Client: The target is a tetratricopeptide repeat protein from Bradyrhizobium: MAGGEYGYCLAIALKALERFDESVPLLLEQAQIVQPDAMSWFQLATAYASVGWWREAIDAYERALALDPDYAVAMFDLGGAHWNSGDAATAAEVWAAALERFPDHELSGKLRCNFSFLFSDPAAGQPGDGAR

The starting nanobody is: QVQLQESGGGLVQPGGSLRLSCAASGDISRFNIMGWYRQAPGHQRELVAVKASNGDTFYTESVKGRFTISRDNARKMVYLQMNSLKPEDTAVYYCNAFRFPSWGNPIDGDHYWGQGTQVTVSS

Predicted complex (target, then binder):
């Protein structure tokens, strides 16, 4: 397998081109062997999510967060993967924790706006109302 | 372009029932979340009920046990059955649809709104 920086850059390019059958094997090797860090697991997770492999995406997001608990985007995307897999209860739990941990993050604002029904915040109960 | 049109509002006495309907111009099976919001005069628009594409339903606390949301994708309809109506349910009710790509992050989706239908509960 192409290793190091070249293999990673190729995998990211293939993912951006939506050539997931080619990018996933490269991203998996990157995350498991070549550079097992939070970013590599996150990139693998997004590739899995893009093909609808929610179990695999969830596992990879969790591995990214185990390596970097402050990886905000990974936490919001983990909630999204649970939602898309049909597990709204777990999605709500993950997202509630993300809102508490990253209250000023751009994604926290979007989440409160678009998924207000999961949270009992009066301000979050006004989707499409305030800034209009 | 998706268009939503509500109907079924009206005047009803306390304890009565109404069924709101929302007709969509497009295939509603592609909407990940559909539901109903309401706005009383002088108040902010608030969530009433939503139904996700996976079948899960969510209700604001004040309507639980009294309101039921349902979807009929074949007829492109979303319904809100409202029972045991109270004066505080008086509002304009808006149909809402929320869509995001099936493979994308749901947080980044778009909302579509109807024009609203008036529900008035008074003796």
């Amino acid at each position: 397998m192409a290793g190091g920086e070249y293999g990673y850059c190729l995998a990211i390019a293939l993912k951006a081109l939506e050539r997931f059958d080619e990018s996933v094997p490269l991203l998996l090797e990157q995350a498991q062997i070549v550079q097992p860090d939070a970013m590599s697991w996150f990139q693998l997770a997004t590739a899995y999510a893009s093909v609808g492999w929610w179990r695999e995406a969830i596992d990879a997001y969790e591995r990214a967060l185990a390596l970097d608990p402050d990886y905000a985007v990974a936490m919001f995307d983990l909630g999204g993967a649970h939602w898309n897999s049909g597990d709204a209860a777990t999605a709500a739990e993950v997202w509630a924790a993300a809102l508490e941990r990253f209250p000023d993050h751009e994604l926290s604002g979007k989440l409160r706006c678009n998924f207000s029904f999961l949270f009992s915040d009066p301000a979050a109960g006004q989707p499409g109302d305030g800034a209009r | 372009q998706v268009q939503l049109q509500e109907s079924g509002g009206g005047l009803v006495q306390p304890g009565g029932s109404l069924r709101l309907s929302c007709a969509a111009s497009g295939d509603i099976s592609r909407f990940n979340i559909m539901g109903w919001y309401r706005q009383a005069p002088g108040h902010q628009r608030e969530l009433v009920a939503v139904k996700a594409s996976n079948g899960d339903t969510f209700y604001t606390e004040s309507v639980k046990g009294r309101f039921t949301i349902s979807r009929d994708n074949a007829r492109k309809m979303v319904y809100l059955q409202m029972n045991s109506l109270k004066p505080e349910d008086t509002a304009v009710y808006y149909c809402n649809a929320f869509r995001f790509p099936s493979w994308g992050n749901p947080i980044d989706g778009d909302h579509y709104w109807g024009q609203g239908t008036q529900v008035t509960v008074s003796s």

Consultant: Every structure and binding effect here is computed rather than measured.

Client: Numbering sequentially along each chain, the first trial is p.His111Gln in the binder's CDR3. How does it fare?

Consultant: It is expected to be a weaker binder than the start. His111 rests against target Asn114 and hydrogen-bonds to it, while the variant has no reliable pose. Glutamine can also hydrogen-bond, so the ring's shape may matter.

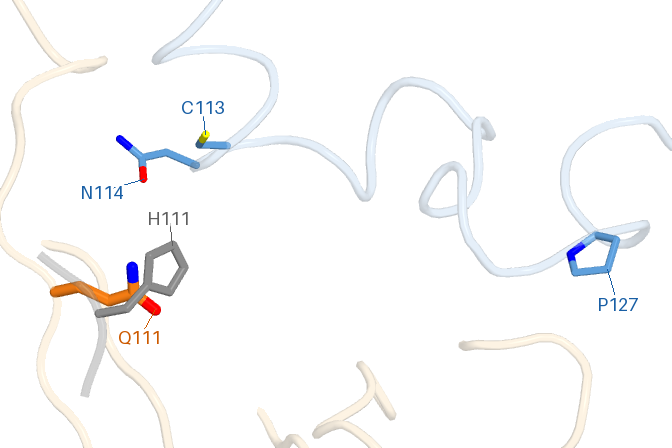
p.His111Gln, with the old side chain gray, the new one orange, and target Cys113, Asn114 and Pro127 blue. Throughout, dashed lines are the polar contacts of just the one model drawn; the text goes by what most predictions agree on, which may be fewer bonds.

Client: What about p.Asn105Lys/p.Asp108Pro/p.Gly109Asp in the same loop?

Consultant: The expectation is a weaker binder. Binder Asn105 hydrogen-bonds to target Asp77, Asp108 forms a salt bridge with target Lys110, and Gly109 grazes target Asn114. The new arrangement is uncertain. Proline cannot keep the salt bridge, but any of the three substitutions could contribute.

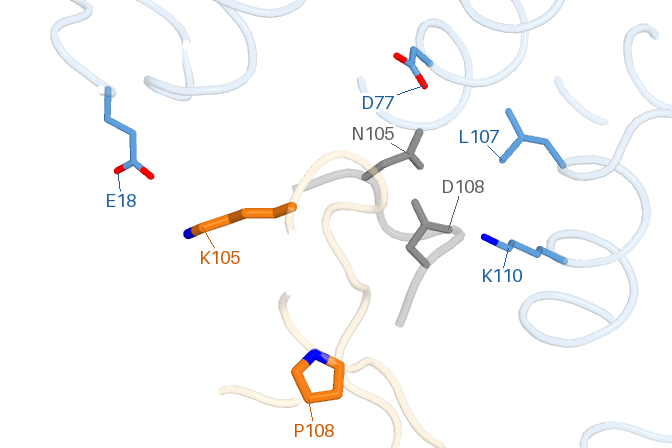
p.Asn105Lys/p.Asp108Pro laid onto the earlier pose, with target Asp77, Leu107 and Lys110.

Client: And p.Ser102Gly, also in CDR3?

Consultant: This is expected to be a weaker binder too. Ser102 only brushes target Trp54 and Asn84, and the variant cannot be placed confidently, so contacts explain little. Glycine might loosen the loop.

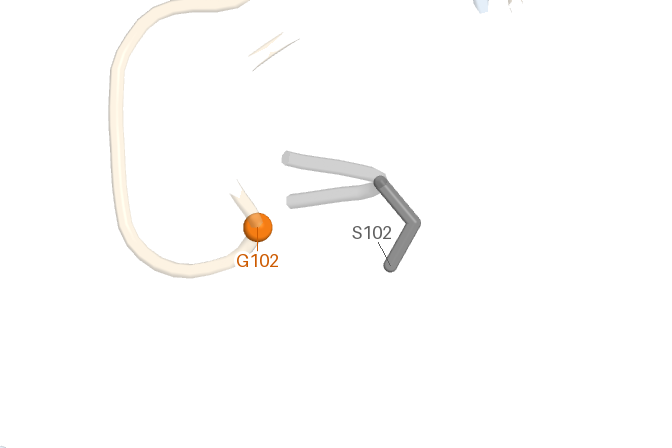
p.Ser102Gly laid onto the earlier pose, with no target residue close enough to draw.

Client: What does p.Asn54Asp do in CDR2?

Consultant: It is expected to give a weaker binder. Asn54 lies against target Gly86 and hydrogen-bonds to its backbone. The variant's pose is unresolved, but aspartate adds a charge and lacks the amide's hydrogen-bond donor, which may suit that backbone poorly.

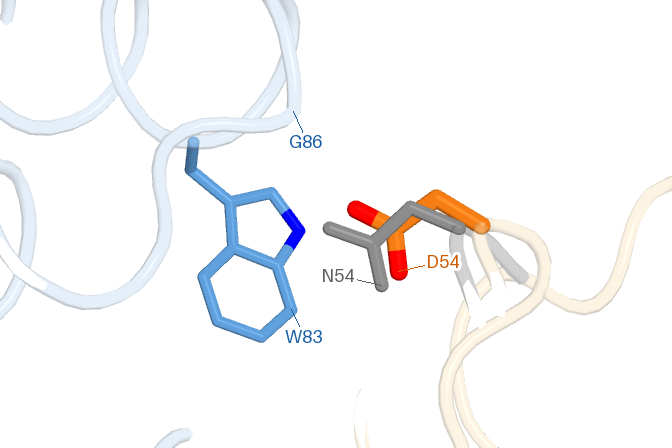
p.Asn54Asp laid onto the earlier pose, with target Trp83 and Gly86.

Client: How about p.Asp108Gly in CDR3?

Consultant: A weaker binder is expected, so the start remains the running best. Glycine removes the carboxylate that pairs with target Lys110, and no dependable pose emerges. Together with the proline variant, this suggests the charge pair is useful.

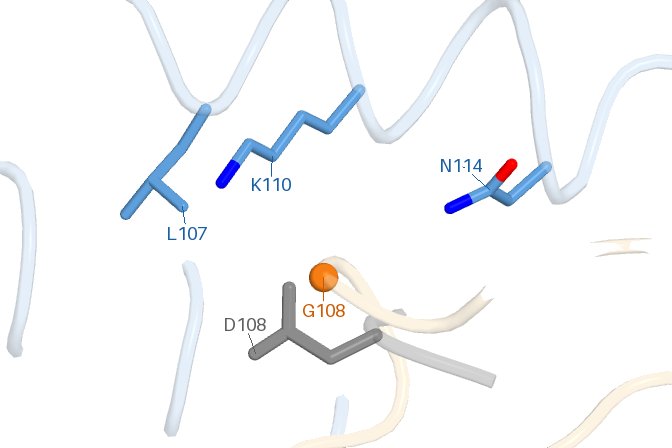
p.Asp108Gly, with target Leu107, Lys110 and Asn114.

Client: What happens with p.Pro101Arg in CDR3?

Consultant: It is expected to be a stronger binder and becomes the running best. Neither proline nor arginine makes steady contact with the target, but the pose shifts. Binder Trp103 gains packing against target Trp54 and Asn84, while Asn105 loses its hydrogen bond to target Asp77 and Pro106 leaves target Trp83 and Trp95. The effect seems indirect: removing proline may let the loop settle differently.

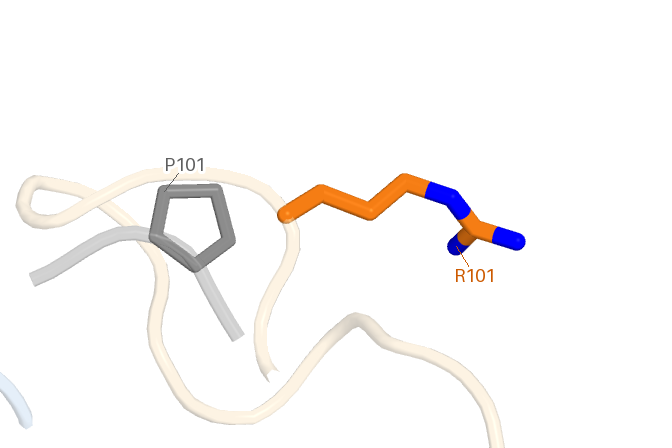
p.Pro101Arg, with the old binder laid onto the new pose and no target residue close enough to draw.

Client: With Arg101 carried forward, what about p.Asn32Asp in CDR1?

Consultant: That is expected to be a much weaker binder. Asn32 only skims target Trp83, Asn84 and Phe115, and the variant has no trustworthy pose. An added negative charge may be costly in this particular design, but such light contacts do not explain so large an effect.

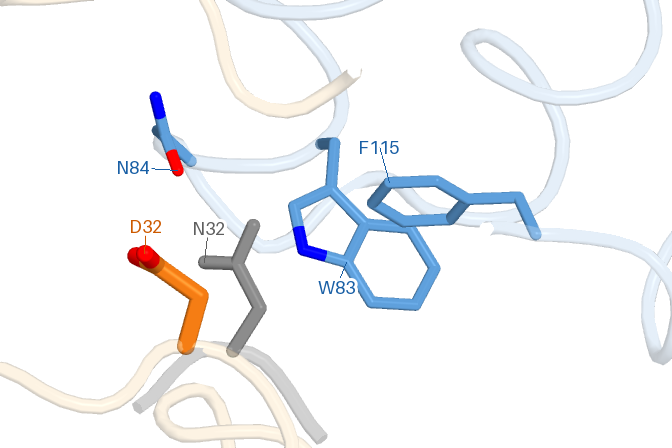
p.Asn32Asp, with target Trp83, Asn84 and Phe115.

Client: And p.Phe98Met/p.Pro106Asp in CDR3?

Consultant: The pair is expected to make a much weaker binder. Binder Phe98 sits against target Asn114 and Phe115, and Pro106 against target Gly80 and Asn84. Their replacements cannot be located reliably. Putting a charge where a rigid, nonpolar ring meets a helix is a plausible cost, though neither substitution is isolated.

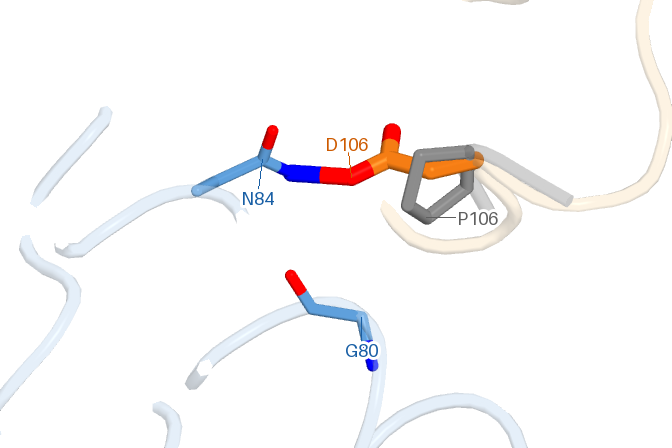
p.Pro106Asp, with target Gly80 and Asn84.

Client: How does p.Ala52Tyr/p.Asn105Ser/p.Ile107Val fare, spanning CDR2 and CDR3?

Consultant: It is expected to be a weaker binder. Binder Ala52 packs against target Trp83, and Asn105 now only grazes target Asp77 and Leu107. Binder Ile107 nestles among target Phe76, Trp95, Leu107, Leu111 and Phe115, its backbone hydrogen-bonding to target Asn114. With no clear new pose, I can only infer that tyrosine may crowd its site or valine may underfill that hydrophobic pocket.

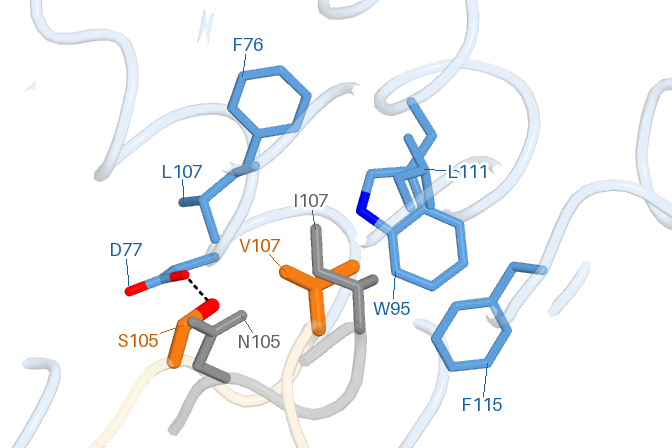
p.Asn105Ser/p.Ile107Val, with target Phe76, Asp77, Trp95, Leu107, Leu111 and Phe115.

Client: What about p.Phe98Met/p.Trp103Gly/p.Ile107Leu, all in CDR3?

Consultant: Here a weaker binder is expected. In a shifted pose, binder Met98 still meets target Asn114 and Phe115. Gly103 loses tryptophan's contacts with target Trp54 and Asn84, merely brushing Ala49 and Ser50. The binder's new Leu107 touches target Leu107, Lys110, Leu111 and Phe115, but gives up Phe76, Trp95 and the hydrogen bond to Asn114. Binder Pro106 gains target Trp95 and Phe115, apparently too little to compensate.

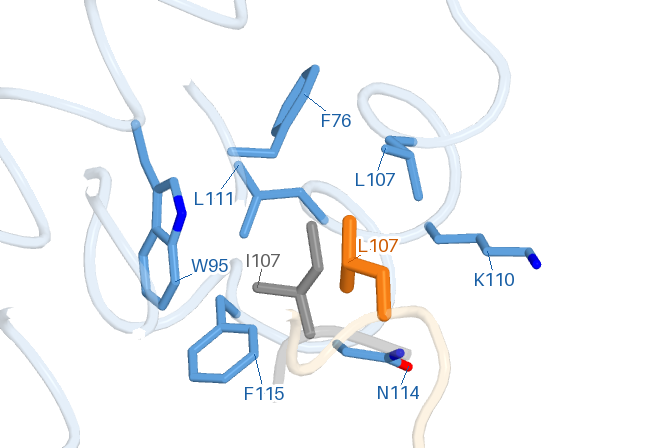
p.Ile107Leu, with target Phe76, Trp95, Leu107, Lys110, Leu111, Asn114 and Phe115.

Client: And p.Gly104Pro/p.Pro106Gly in that loop?

Consultant: This variant is expected to be a much weaker binder. Binder Gly104 lightly touches target Ala49, Tyr61 and Asp77, while Pro106 rests on target Gly80 and Asn84. No convincing pose remains. Swapping the most flexible residue with the most constrained probably alters the loop's shape.

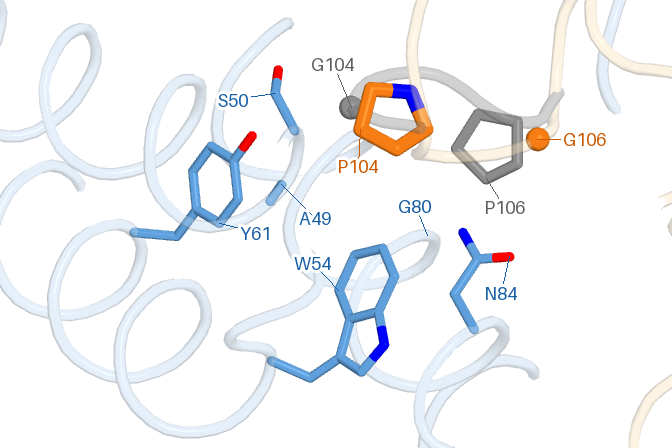
p.Gly104Pro/p.Pro106Gly, with target Ala49, Tyr61, Gly80 and Asn84.

Client: What comes of p.Asp56Glu/p.Phe58Trp/p.Gly104Trp, across CDR2 and CDR3?

Consultant: It is expected to be a much stronger binder, and all three substitutions join the running best. Where binder Asp56 hardly reaches target Ala88, the longer Glu56 packs against both Ala88 and Trp83. Binder Trp58 keeps phenylalanine's contact with target Phe117, though not Leu118, and Trp104 lies on target Thr46 and Ser50.

Binder Asn54 also gains packing and a hydrogen bond to the backbone at target Trp83, while Trp103 loses its packing on target Trp54 and Asn84. The larger side chains probably cover more helical surface, but none can be credited alone.

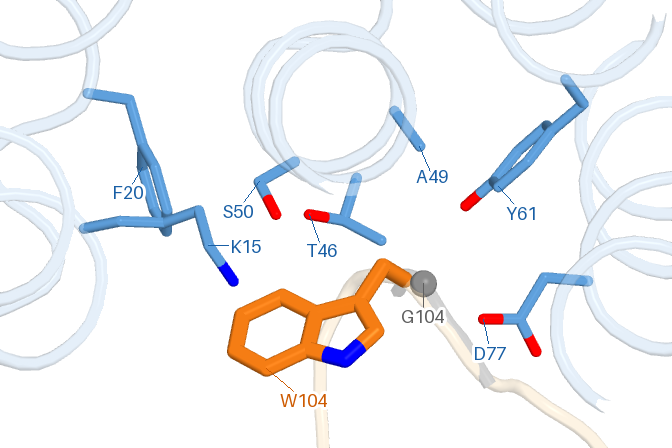
p.Gly104Trp, with target Thr46, Ala49, Ser50, Tyr61 and Asp77.

Client: On that design, how does p.Pro106His/p.Ile107Leu in CDR3 do?

Consultant: A much weaker binder is expected. Binder Pro106 fits against target Gly80 and Asn84, and Ile107 occupies the pocket around target Phe76 and Trp95. The variant's placement is uncertain. Histidine is bulkier than proline and leucine branches differently from isoleucine, so either could spoil a close fit.

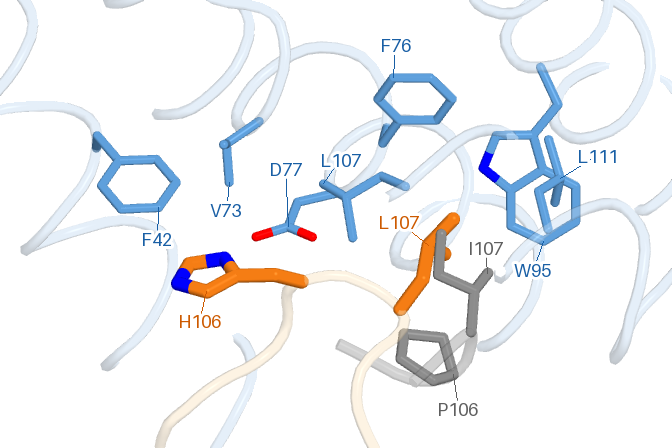
p.Pro106His/p.Ile107Leu, with target Phe76, Asp77, Trp95, Leu107 and Leu111.

Client: What about p.Asn32Asp/p.Glu56Phe, in CDR1 and CDR2?

Consultant: This is expected to be a stronger binder and becomes the running best. Binder Phe56 keeps glutamate's contacts with target Trp83 and Ala88 and adds Phe117 and Leu118, a nonpolar patch suited to an aromatic ring. Binder Asn32 hydrogen-bonds to target Trp83 in the preceding design, whereas Asp32 has no steady contact.

Elsewhere, binder Phe100 gains target Phe115 as Phe98 loses it, Trp103 regains target Trp54, and Trp104 adds target Ala49. Given how p.Asn32Asp fares alone, Phe56 is the likelier contributor, but the surrounding design differs, so that remains an inference.

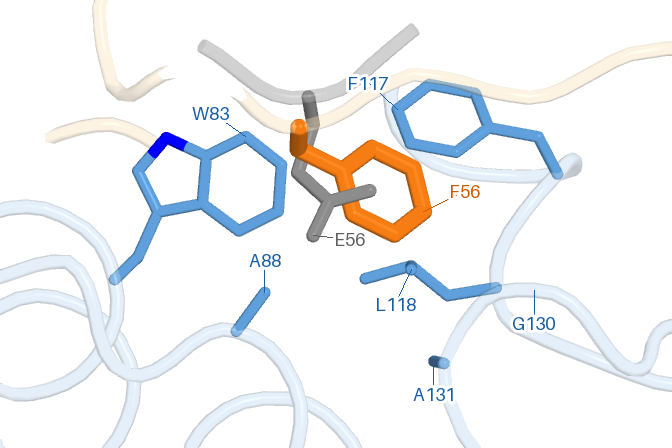
p.Glu56Phe, with target Trp83, Ala88, Phe117 and Leu118.

Client: And p.Phe56Arg/p.Trp58Phe/p.Ile107Leu, in CDR2 and CDR3?

Consultant: That combination is expected to be a much weaker binder. It has no reliable pose, so the reasons are tentative. Arginine brings charge to the nonpolar patch under binder Phe56, and phenylalanine cannot make the hydrogen bond that Trp58 now donates to the backbone of target Phe117. Leucine may again fit the pocket around target Phe76 and Trp95 less well.

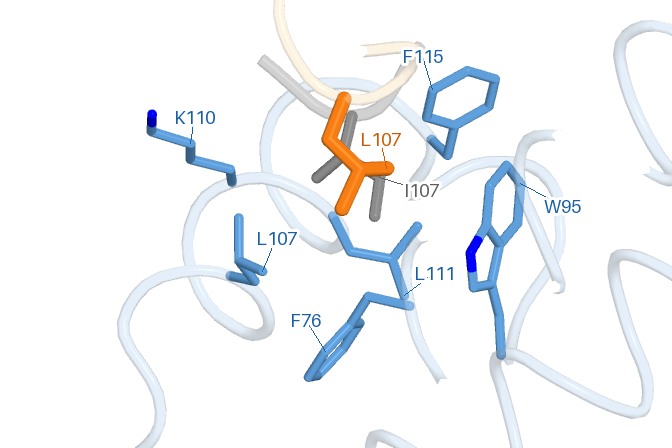
p.Ile107Leu, with target Phe76, Trp95, Leu107, Lys110, Leu111 and Phe115.

Client: Which design is best overall?

Consultant: The one carrying p.Asn32Asp/p.Asp56Phe/p.Phe58Trp/p.Pro101Arg/p.Gly104Trp. It is expected to be a much stronger binder than the start, and its interface is predicted with confidence.

Its sequence is: QVQLQESGGGLVQPGGSLRLSCAASGDISRFDIMGWYRQAPGHQRELVAVKASNGFTWYTESVKGRFTISRDNARKMVYLQMNSLKPEDTAVYYCNAFRFRSWWNPIDGDHYWGQGTQVTVSS

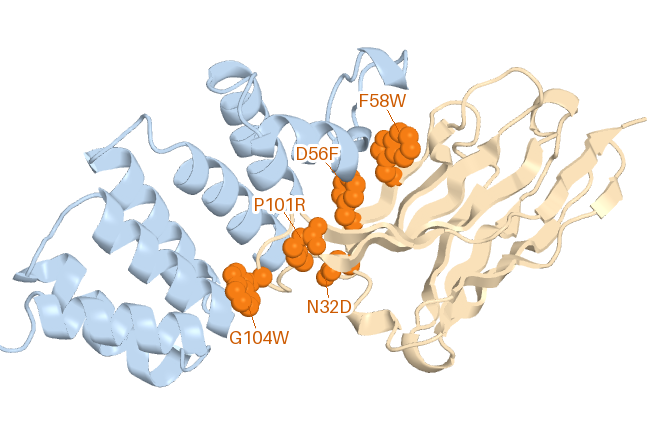
The final complex, with the target pale blue, the binder pale orange, and side chains that differ from the start as orange spheres.

Client: What does this target want from a binder?

Consultant: The predictions favor broad nonpolar coverage of target Trp83, Phe115, Phe117 and Leu118. The binder supplies it through aromatic Phe56, Trp58 and Phe100, supported by Ile33, Leu47, Val50 and a small Ala52. In CDR3, they favor large aromatics at 103 and 104 against target Ala49, Ser50 and Trp54, a rigid proline at 106 against target Gly80, and isoleucine at 107 in the pocket of target Phe76, Trp95 and Leu111. Arginine is preferred to proline at binder position 101, apparently indirectly.

They also favor keeping three polar links: binder Asn54 to the target backbone, Asp108 to target Lys110, and His111 to target Asn114. Avoid removing these. Be wary too of replacing binder Pro106 or Ile107, even conservatively, of stripping Trp103, and of placing proline at 104 or arginine at 56, though those cautions rest on combined substitutions.